# A minibinder on the strands of a DUF4402 domain-containing protein

Target sequence: MIRSLPLLLLALGSGVAPLAAQGRPLTVSRVRDLTFGTVLPGVPRVILRTDPTNSGQFDLVGAKSNQVLLTFALPLVMTGPAPATMPLTFGGSDAGYSSTQAIGSQVAFDPNQPFLATLNKNGRGSVFIGGTAQPSTSQRAGPYTGTLALTVAYFP

Starting binder sequence: MIELKIRTLSKAESEALQKAFAEEAKKYGFSDEEIKRLFIKNAKPILDPNKPLEEQFKEVIEEAKKQ

Here is the predicted structure of the unmutated complex.
Amino acid sequence: MIRSLPLLLLALGSGVAPLAAQGRPLTVSRVRDLTFGTVLPGVPRVILRTDPTNSGQFDLVGAKSNQVLLTFALPLVMTGPAPATMPLTFGGSDAGYSSTQAIGSQVAFDPNQPFLATLNKNGRGSVFIGGTAQPSTSQRAGPYTGTLALTVAYFP
Amino acid sequence: MIELKIRTLSKAESEALQKAFAEEAKKYGFSDEEIKRLFIKNAKPILDPNKPLEEQFKEVIEEAKKQ
């Protein structure tokens, strides 16, 4: 009984290289949405990037020790009962990156600017996002929602 | 509540975009190191899926030449 490993090696030669060379495809998981909770009219609500309950969190999985370029599309407002909107602001330290995926070990960055992050030796990292809701003194009651997008690309 | 949305570029997509940007920037005499820096600095408009690729590159490069 010959398993003919030499002939399978010819067929596997083209297939095995992808396993060794490809590494992990880039994926991003939405771990937690950014939430502002109950917001009182006229009282700004600040969510710190280190808030374990309310800050937004993305988990990244990709190629070990590779760099990724991060860009945000930040909303200017949340939308409530039509036509109500609630302004949002994102300051220069409202984003954070942790190569250890630990909320307490973030490096702060400005979510308004591109950021170059390095995935750890297991190909992982986490991105955190806070911000400030700026209700008016006459802010209409009701639920408010919005969207915030993160683009992640290998670089180089 | 802010719903988080995600977009990723594959390694091939990112390399193709970087190569296209570099090809255009080299026409204006930028060095390889300058092109890398410009790509990173301008990543937000360059990676934006809603903008025309050729126009976006020319706008970024023209602005860089003005200093």

The site on this DUF4402 domain-containing protein consisted mostly of β-strands. The 67-residue binder paired its opening strand with the target's Gly146 to Val152, with the target's Leu26 to Thr35 on its other flank. Two binder helices met the target around Leu69, Tyr154 and Phe155. All structures and binding outcomes here were computed, not measured.

Each variant was made from the working design, the best sequence up to that point.

## The strand and its flanks

The first variant changed isoleucine 6 to tyrosine, leucine 9 to methionine and lysine 11 to valine. Ile6 had touched target Val28, Ser29, Arg30 and Phe58, Leu9 target Ala153, and Lys11 target Asn66 and Tyr154. The target was predicted to find this variant a looser partner. Tyr6 hydrogen-bonded to target Val28 but left Arg30, which also lost its salt bridge with binder Glu3. The ring may have been too bulky here.

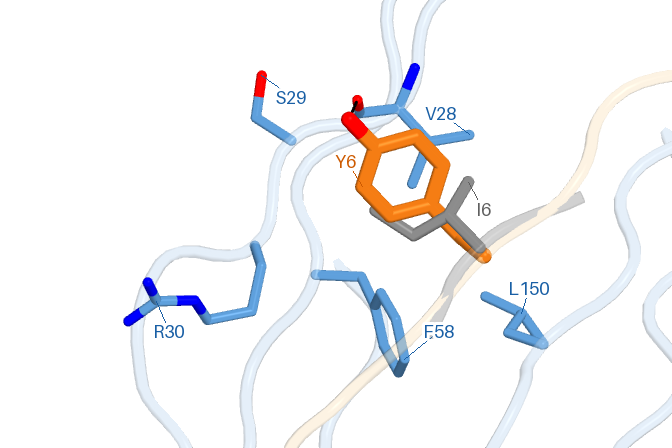
Isoleucine 6 (gray) to tyrosine (orange), with target residues including Val28, Arg30 and Phe58 in blue. Dashes in these pictures mark polar contacts in a single prediction; the text counts only contacts that most of the models share.

Next came isoleucine 2 to asparagine, serine 14 to valine and lysine 41 to isoleucine. Ile2 had nestled among target Leu34, Met78 and Leu148, Ser14 had hydrogen-bonded to target Tyr154's backbone, and Lys41 had grazed target Pro114. In the model, the binder appeared far worse at binding. No reliable placement emerged, perhaps because asparagine suited the oily patch poorly or valine lacked serine's hydroxyl.

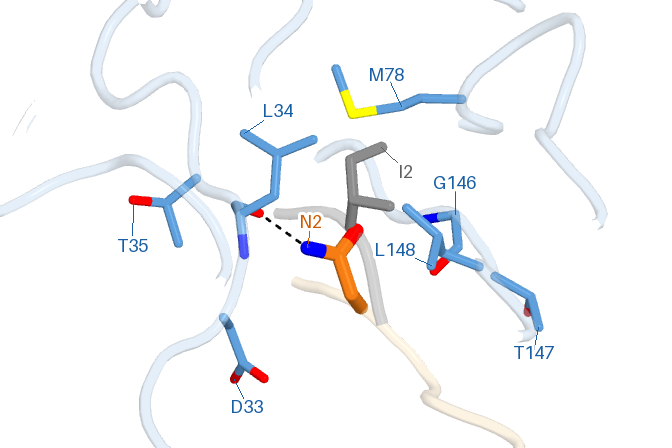
Isoleucine 2 to asparagine, near target Leu34, Met78 and Leu148.

Leucine 4 to proline was paired with leucine 9 to isoleucine. Leu4 had hydrogen-bonded to target Arg30 and Asp33 and touched Gly56, Phe58 and Leu148, while Leu9 had paired with the backbone of target Val152 and touched Ala153. For predicted binding, the pair was beneficial, and both entered the working design. Pro4 kept target Arg30, Asp33 and Phe58 without those hydrogen bonds, and Ile9 added target Thr151. Proline's rigidity or isoleucine's preference for strands may have helped.

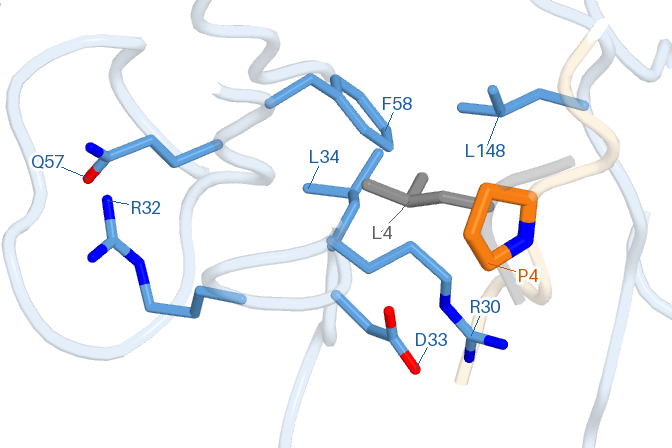
Leucine 4 to proline, near target Arg30, Asp33 and Phe58.

## The paired backbone and the helices

Another variant changed glutamate 3 to asparagine, lysine 36 to leucine and leucine 47 to methionine. Glu3's backbone had paired with target Gly146 and Leu148, Lys36 had touched target Phe155, and Leu47 target Thr151 and Ala153. The computed outcome was a loss of binding. Pairing survived, but Met47 lost target Thr151 and binder Phe39 lost target Leu69, suggesting a less snug second helix.

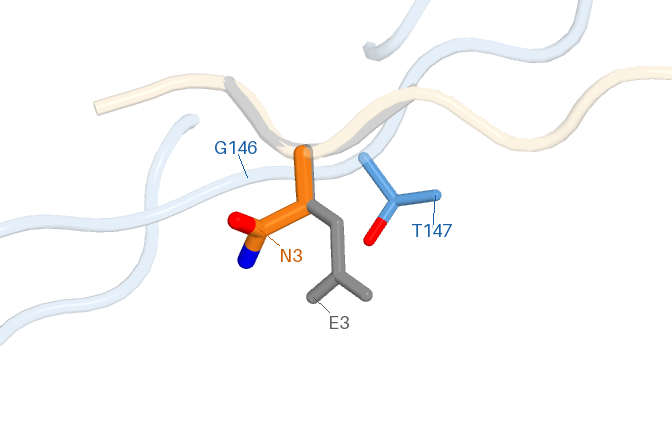
Glutamate 3 to asparagine, beside target Gly146 and Thr147.

Proline 4 to alanine came with serine 14 to aspartate and lysine 41 to arginine. Pro4 had rested on target Arg30, Asp33 and Phe58, Ser14 had bonded to target Tyr154, and Lys41 had brushed target Pro114. With these substitutions, the target was expected to find the binder a much looser partner. The model could not place it reliably. Alanine may have relaxed the strand, or aspartate may have fitted poorly against the target's backbone.

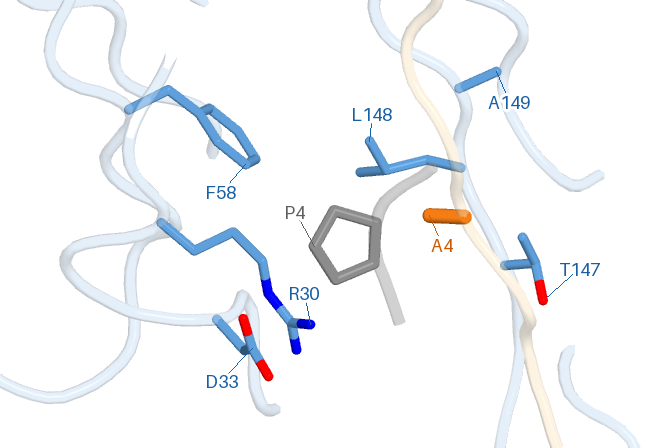
Proline 4 to alanine, overlaid on the earlier pose near target Arg30, Asp33 and Phe58.

Glutamate 3 to glycine and glutamine 18 to lysine followed. Glu3 had paired with the target strand, and Gln18 had touched target Phe155 and Pro156. The modelled binder appeared much worse at binding. Gly3 kept its backbone bonds, while Lys18 only skimmed target Pro156. Glycine's flexibility or the reduced helix contact could have been responsible.

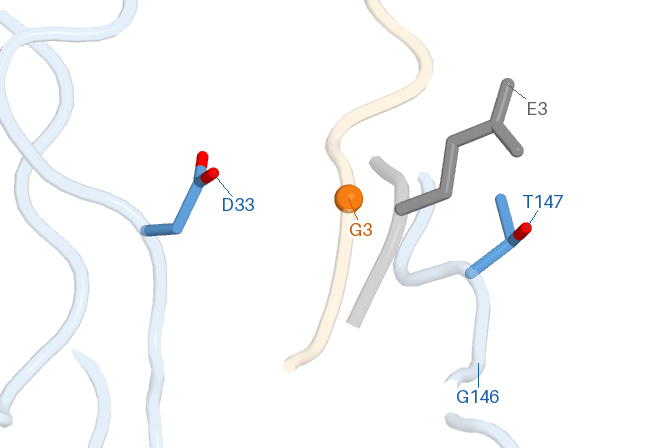
Glutamate 3 to glycine, near target Asp33, Gly146 and Thr147.

Glutamate 3 to methionine was combined with lysine 36 to arginine and leucine 47 to methionine. The old residues had met, respectively, the target's paired strand, its Phe155, and its Thr151 and Ala153. For predicted binding, the combination was very harmful. Met3 and Arg36 kept their partners, but the helices lost contacts with target Leu69, Thr71 and Thr151, possibly reflecting poorer seating.

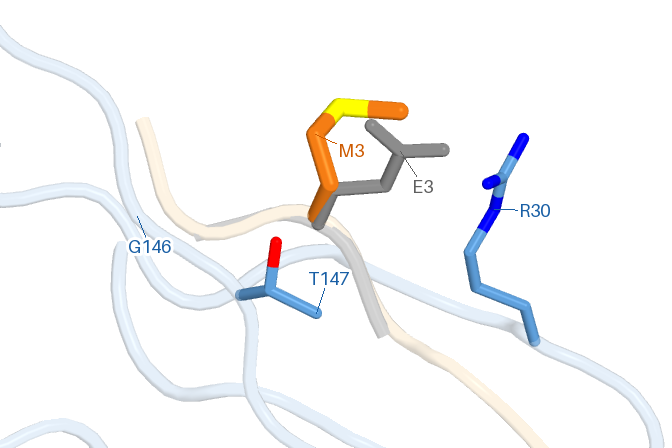
Glutamate 3 to methionine, near target Arg30, Gly146 and Thr147.

## The surface around target Phe58

The next substitutions were isoleucine 6 to leucine, lysine 11 to methionine and aspartate 48 to serine. Ile6 had touched target Val28, Arg30 and Phe58, Lys11 target Asn66 and Tyr154, and Asp48 nothing consistently. The predicted outcome was a gain in binding, and all three joined the working design. Leu6 added target Ser29 and Leu150, Met11 lay against target Tyr154 and Pro156, and Ser48 grazed target Thr151. Binder Arg7 and Thr8 gained hydrogen bonds to target Thr151 and Leu26, respectively. Better nonpolar fit was a plausible cause, though no substitution was tested alone.

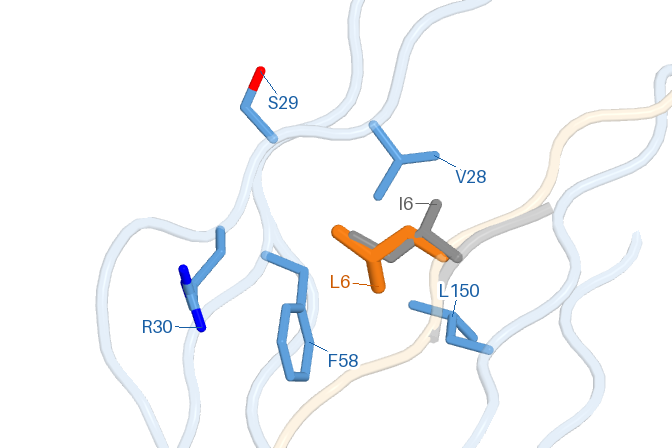
Isoleucine 6 to leucine, near target Val28, Phe58 and Leu150.

Proline 4 to phenylalanine accompanied arginine 7 to histidine and alanine 43 to glutamate. Pro4 had touched target Arg30 and Phe58, Arg7 had bonded to target Thr151, and Ala43 had sat against target Leu69 and Pro114. The target was predicted to find this a far looser partner. No dependable complex formed in the model. Ring bulk, a lost hydrogen bond or charge against a nonpolar patch might each have contributed.

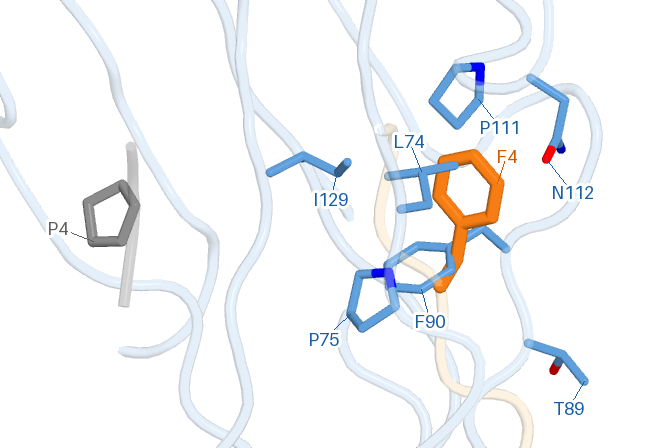
Proline 4 to phenylalanine, overlaid on the earlier pose, with target Leu74, Phe90 and Pro111 drawn.

Lysine 5 to histidine was tried with leucine 6 to alanine. Lys5 had lain across target Thr147 and Ala149, and Leu6 against target Val28 to Arg30, Phe58 and Leu150. In the model, these left the binder worse at binding. His5 preserved its contacts, whereas Ala6 reached only target Val28 and Phe58, suggesting that a methyl group underfilled the space.

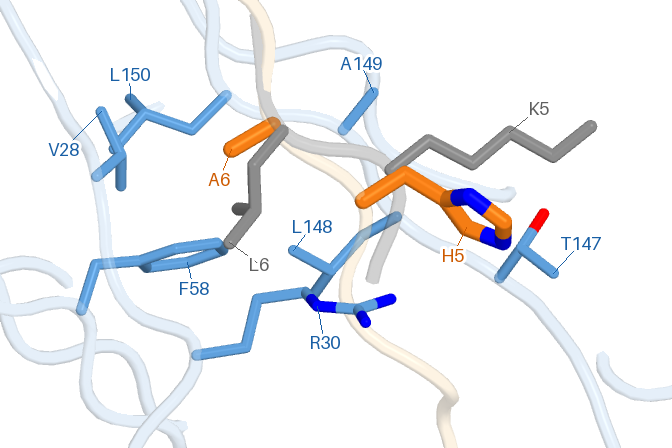
Lysine 5 to histidine and leucine 6 to alanine, near target Val28, Phe58, Thr147 and Ala149.

Proline 4 to leucine came with lysine 44 to alanine. Pro4 had contacted target Arg30 and Phe58, and Lys44 target Thr71 and Ala73. For computed binding, this was very harmful. Leu4 regained its broader packing, but Ala44 lost target Ala73, binder Leu6 lost target Leu150, and binder Arg7 lost its hydrogen bond to target Thr151. Extra local contact may have cost the strand its fit further along.

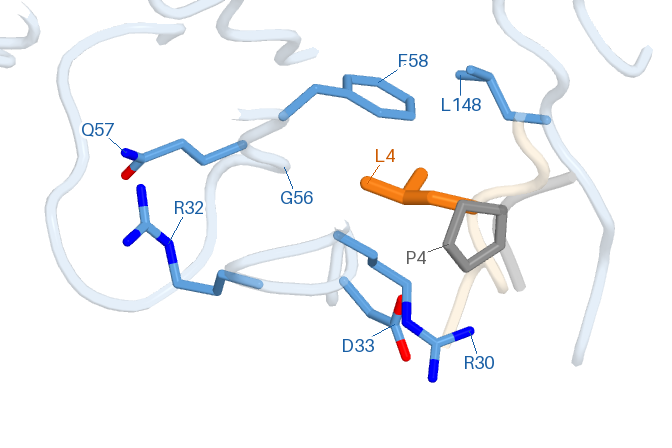
Proline 4 to leucine, near target Asp33, Gly56 and Phe58.

Proline 4 to leucine recurred with threonine 8 to isoleucine and methionine 11 to lysine. Pro4 had sat by target Phe58, Thr8 had hydrogen-bonded to target Leu26's backbone, and Met11 had touched target Tyr154 and Pro156. The predicted outcome was a large loss of binding. Ile8 lacked that hydrogen bond, Lys11 lost target Pro156, and binder Arg7 again lost its bond to target Thr151. The repetition cast suspicion on Leu4, despite its broad packing.

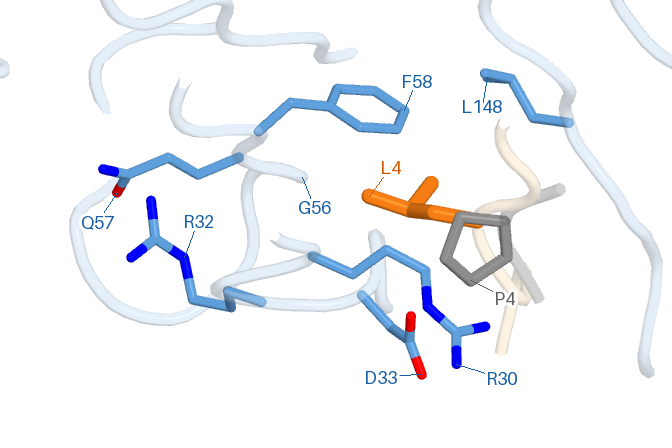
Proline 4 to leucine, near target Arg30, Phe58 and Leu148.

## The strand's ends and the first helix

Isoleucine 2 to glutamine was paired with serine 10 to tyrosine. Ile2 had sat among target Leu34, Phe36, Met78 and Leu148, while Ser10 had scarcely reached target Tyr154. The target was expected to find this variant a much looser partner. Its placement was uncertain, plausibly because burying a polar amide among hydrophobic residues was costly.

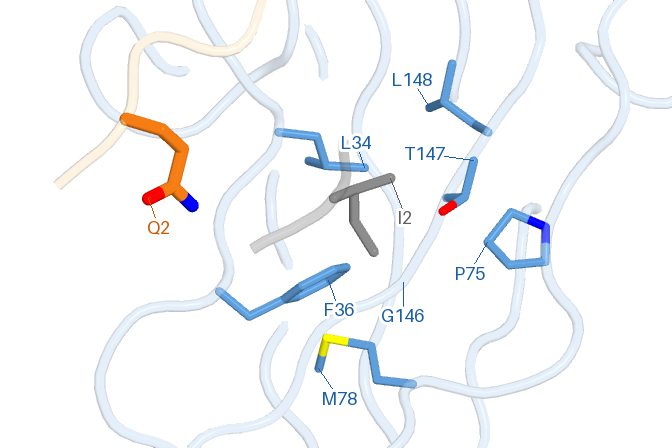
Isoleucine 2 to glutamine, overlaid on the earlier pose near target Leu34, Phe36 and Met78.

Isoleucine 2 to arginine and serine 14 to threonine replaced the residues that had filled that hydrophobic patch and bonded to target Tyr154. The modelled binder appeared far worse at binding. It had no trustworthy position. Buried charge was a likely problem, although threonine's extra methyl group could also have interfered.

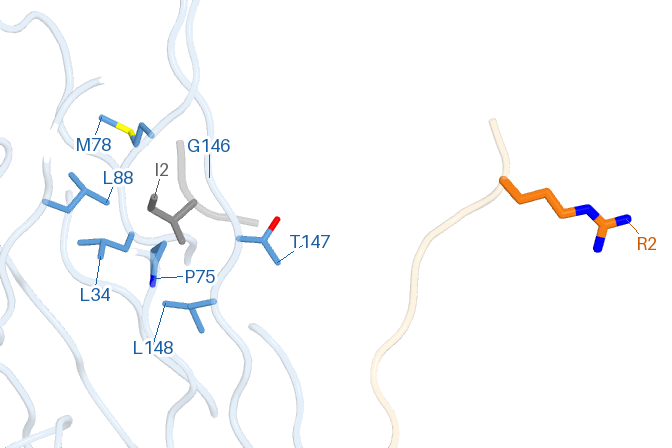
Isoleucine 2 to arginine, overlaid on the earlier pose near target Leu34, Met78 and Leu88.

Lysine 5 to isoleucine came with serine 14 to tryptophan. Lys5 had touched target Thr147 and Ala149, and Ser14 the backbone of target Tyr154. For predicted binding, the pair was severely harmful. The model found no convincing arrangement, as with every replacement of Ser14, suggesting that this position had little room to spare.

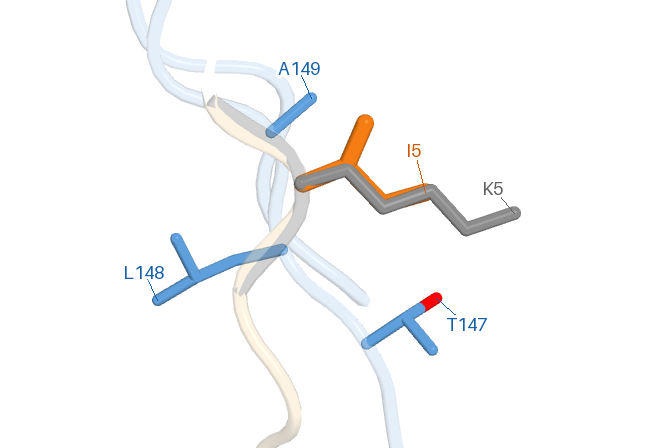
Lysine 5 to isoleucine, beside target Thr147, Leu148 and Ala149.

Isoleucine 9 to leucine was combined with methionine 11 to lysine and lysine 44 to alanine. Ile9 had run along target Thr151 to Tyr154, Met11 had touched target Tyr154 and Pro156, and Lys44 target Thr71 and Ala73. The computed outcome was no real change in binding, and the working design stayed. Leu9 kept target Val152 and Ala153, Lys11 met target Gln22 and Tyr154, and Ala44 kept target Thr71. This tolerance suggested that position 4 had mattered more when it changed alongside these positions.

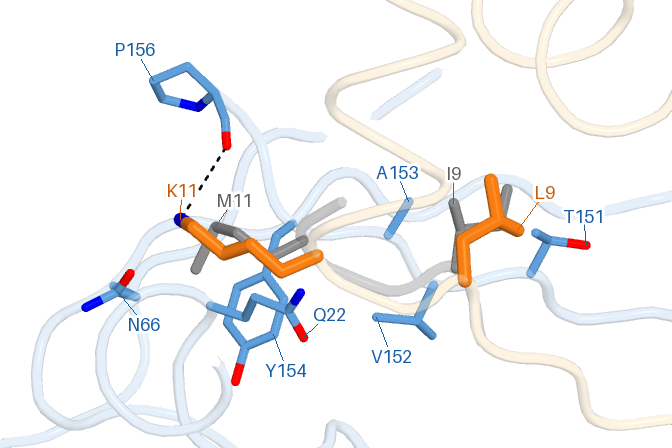
Isoleucine 9 to leucine and methionine 11 to lysine, near target Gln22, Ala153 and Tyr154.

## The whole interface

The best design carried Pro4, Leu6, Ile9, Met11 and Ser48. It was predicted to bind far better than the start, with a confidently modelled interface.

Final binder sequence: MIEPKLRTISMAESEALQKAFAEEAKKYGFSDEEIKRLFIKNAKPILSPNKPLEEQFKEVIEEAKKQ

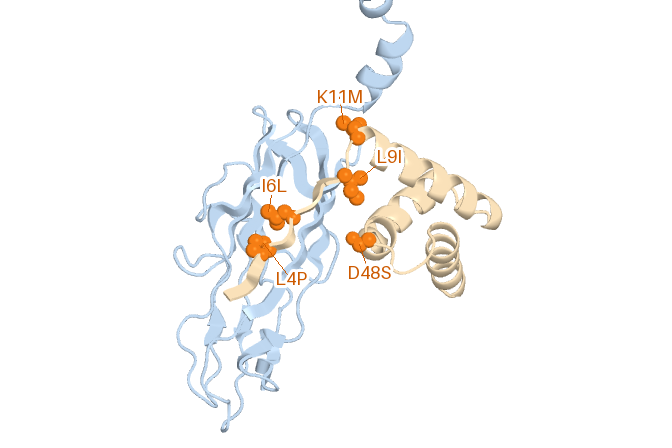
The final complex, with the target pale blue, the binder pale orange and side chains differing from the start as orange spheres.

The predictions favored a binder strand paired along target Gly146 to Tyr154, with hydrophobic Ile2 against target Leu34 and Met78, rigid Pro4, and Leu6 reaching target Phe58 and Leu150. They also favored small, hydrogen-bonding Ser14 beside target Tyr154, and keeping Glu3, Arg7 and Thr8, although contacts did not explain the preference for glutamate. Binder Phe39, Ile40 and Ala43 supplied a nonpolar face for the patch around target Leu69 and Phe155, while binder positions 9, 11 and 44 seemed more forgiving.

Because substitutions always came in groups, these preferences remained inferences. The predictions argued against polar or charged residues at binder position 2, replacing Pro4 or Ser14, and either a tiny side chain or a bulky ring at position 6.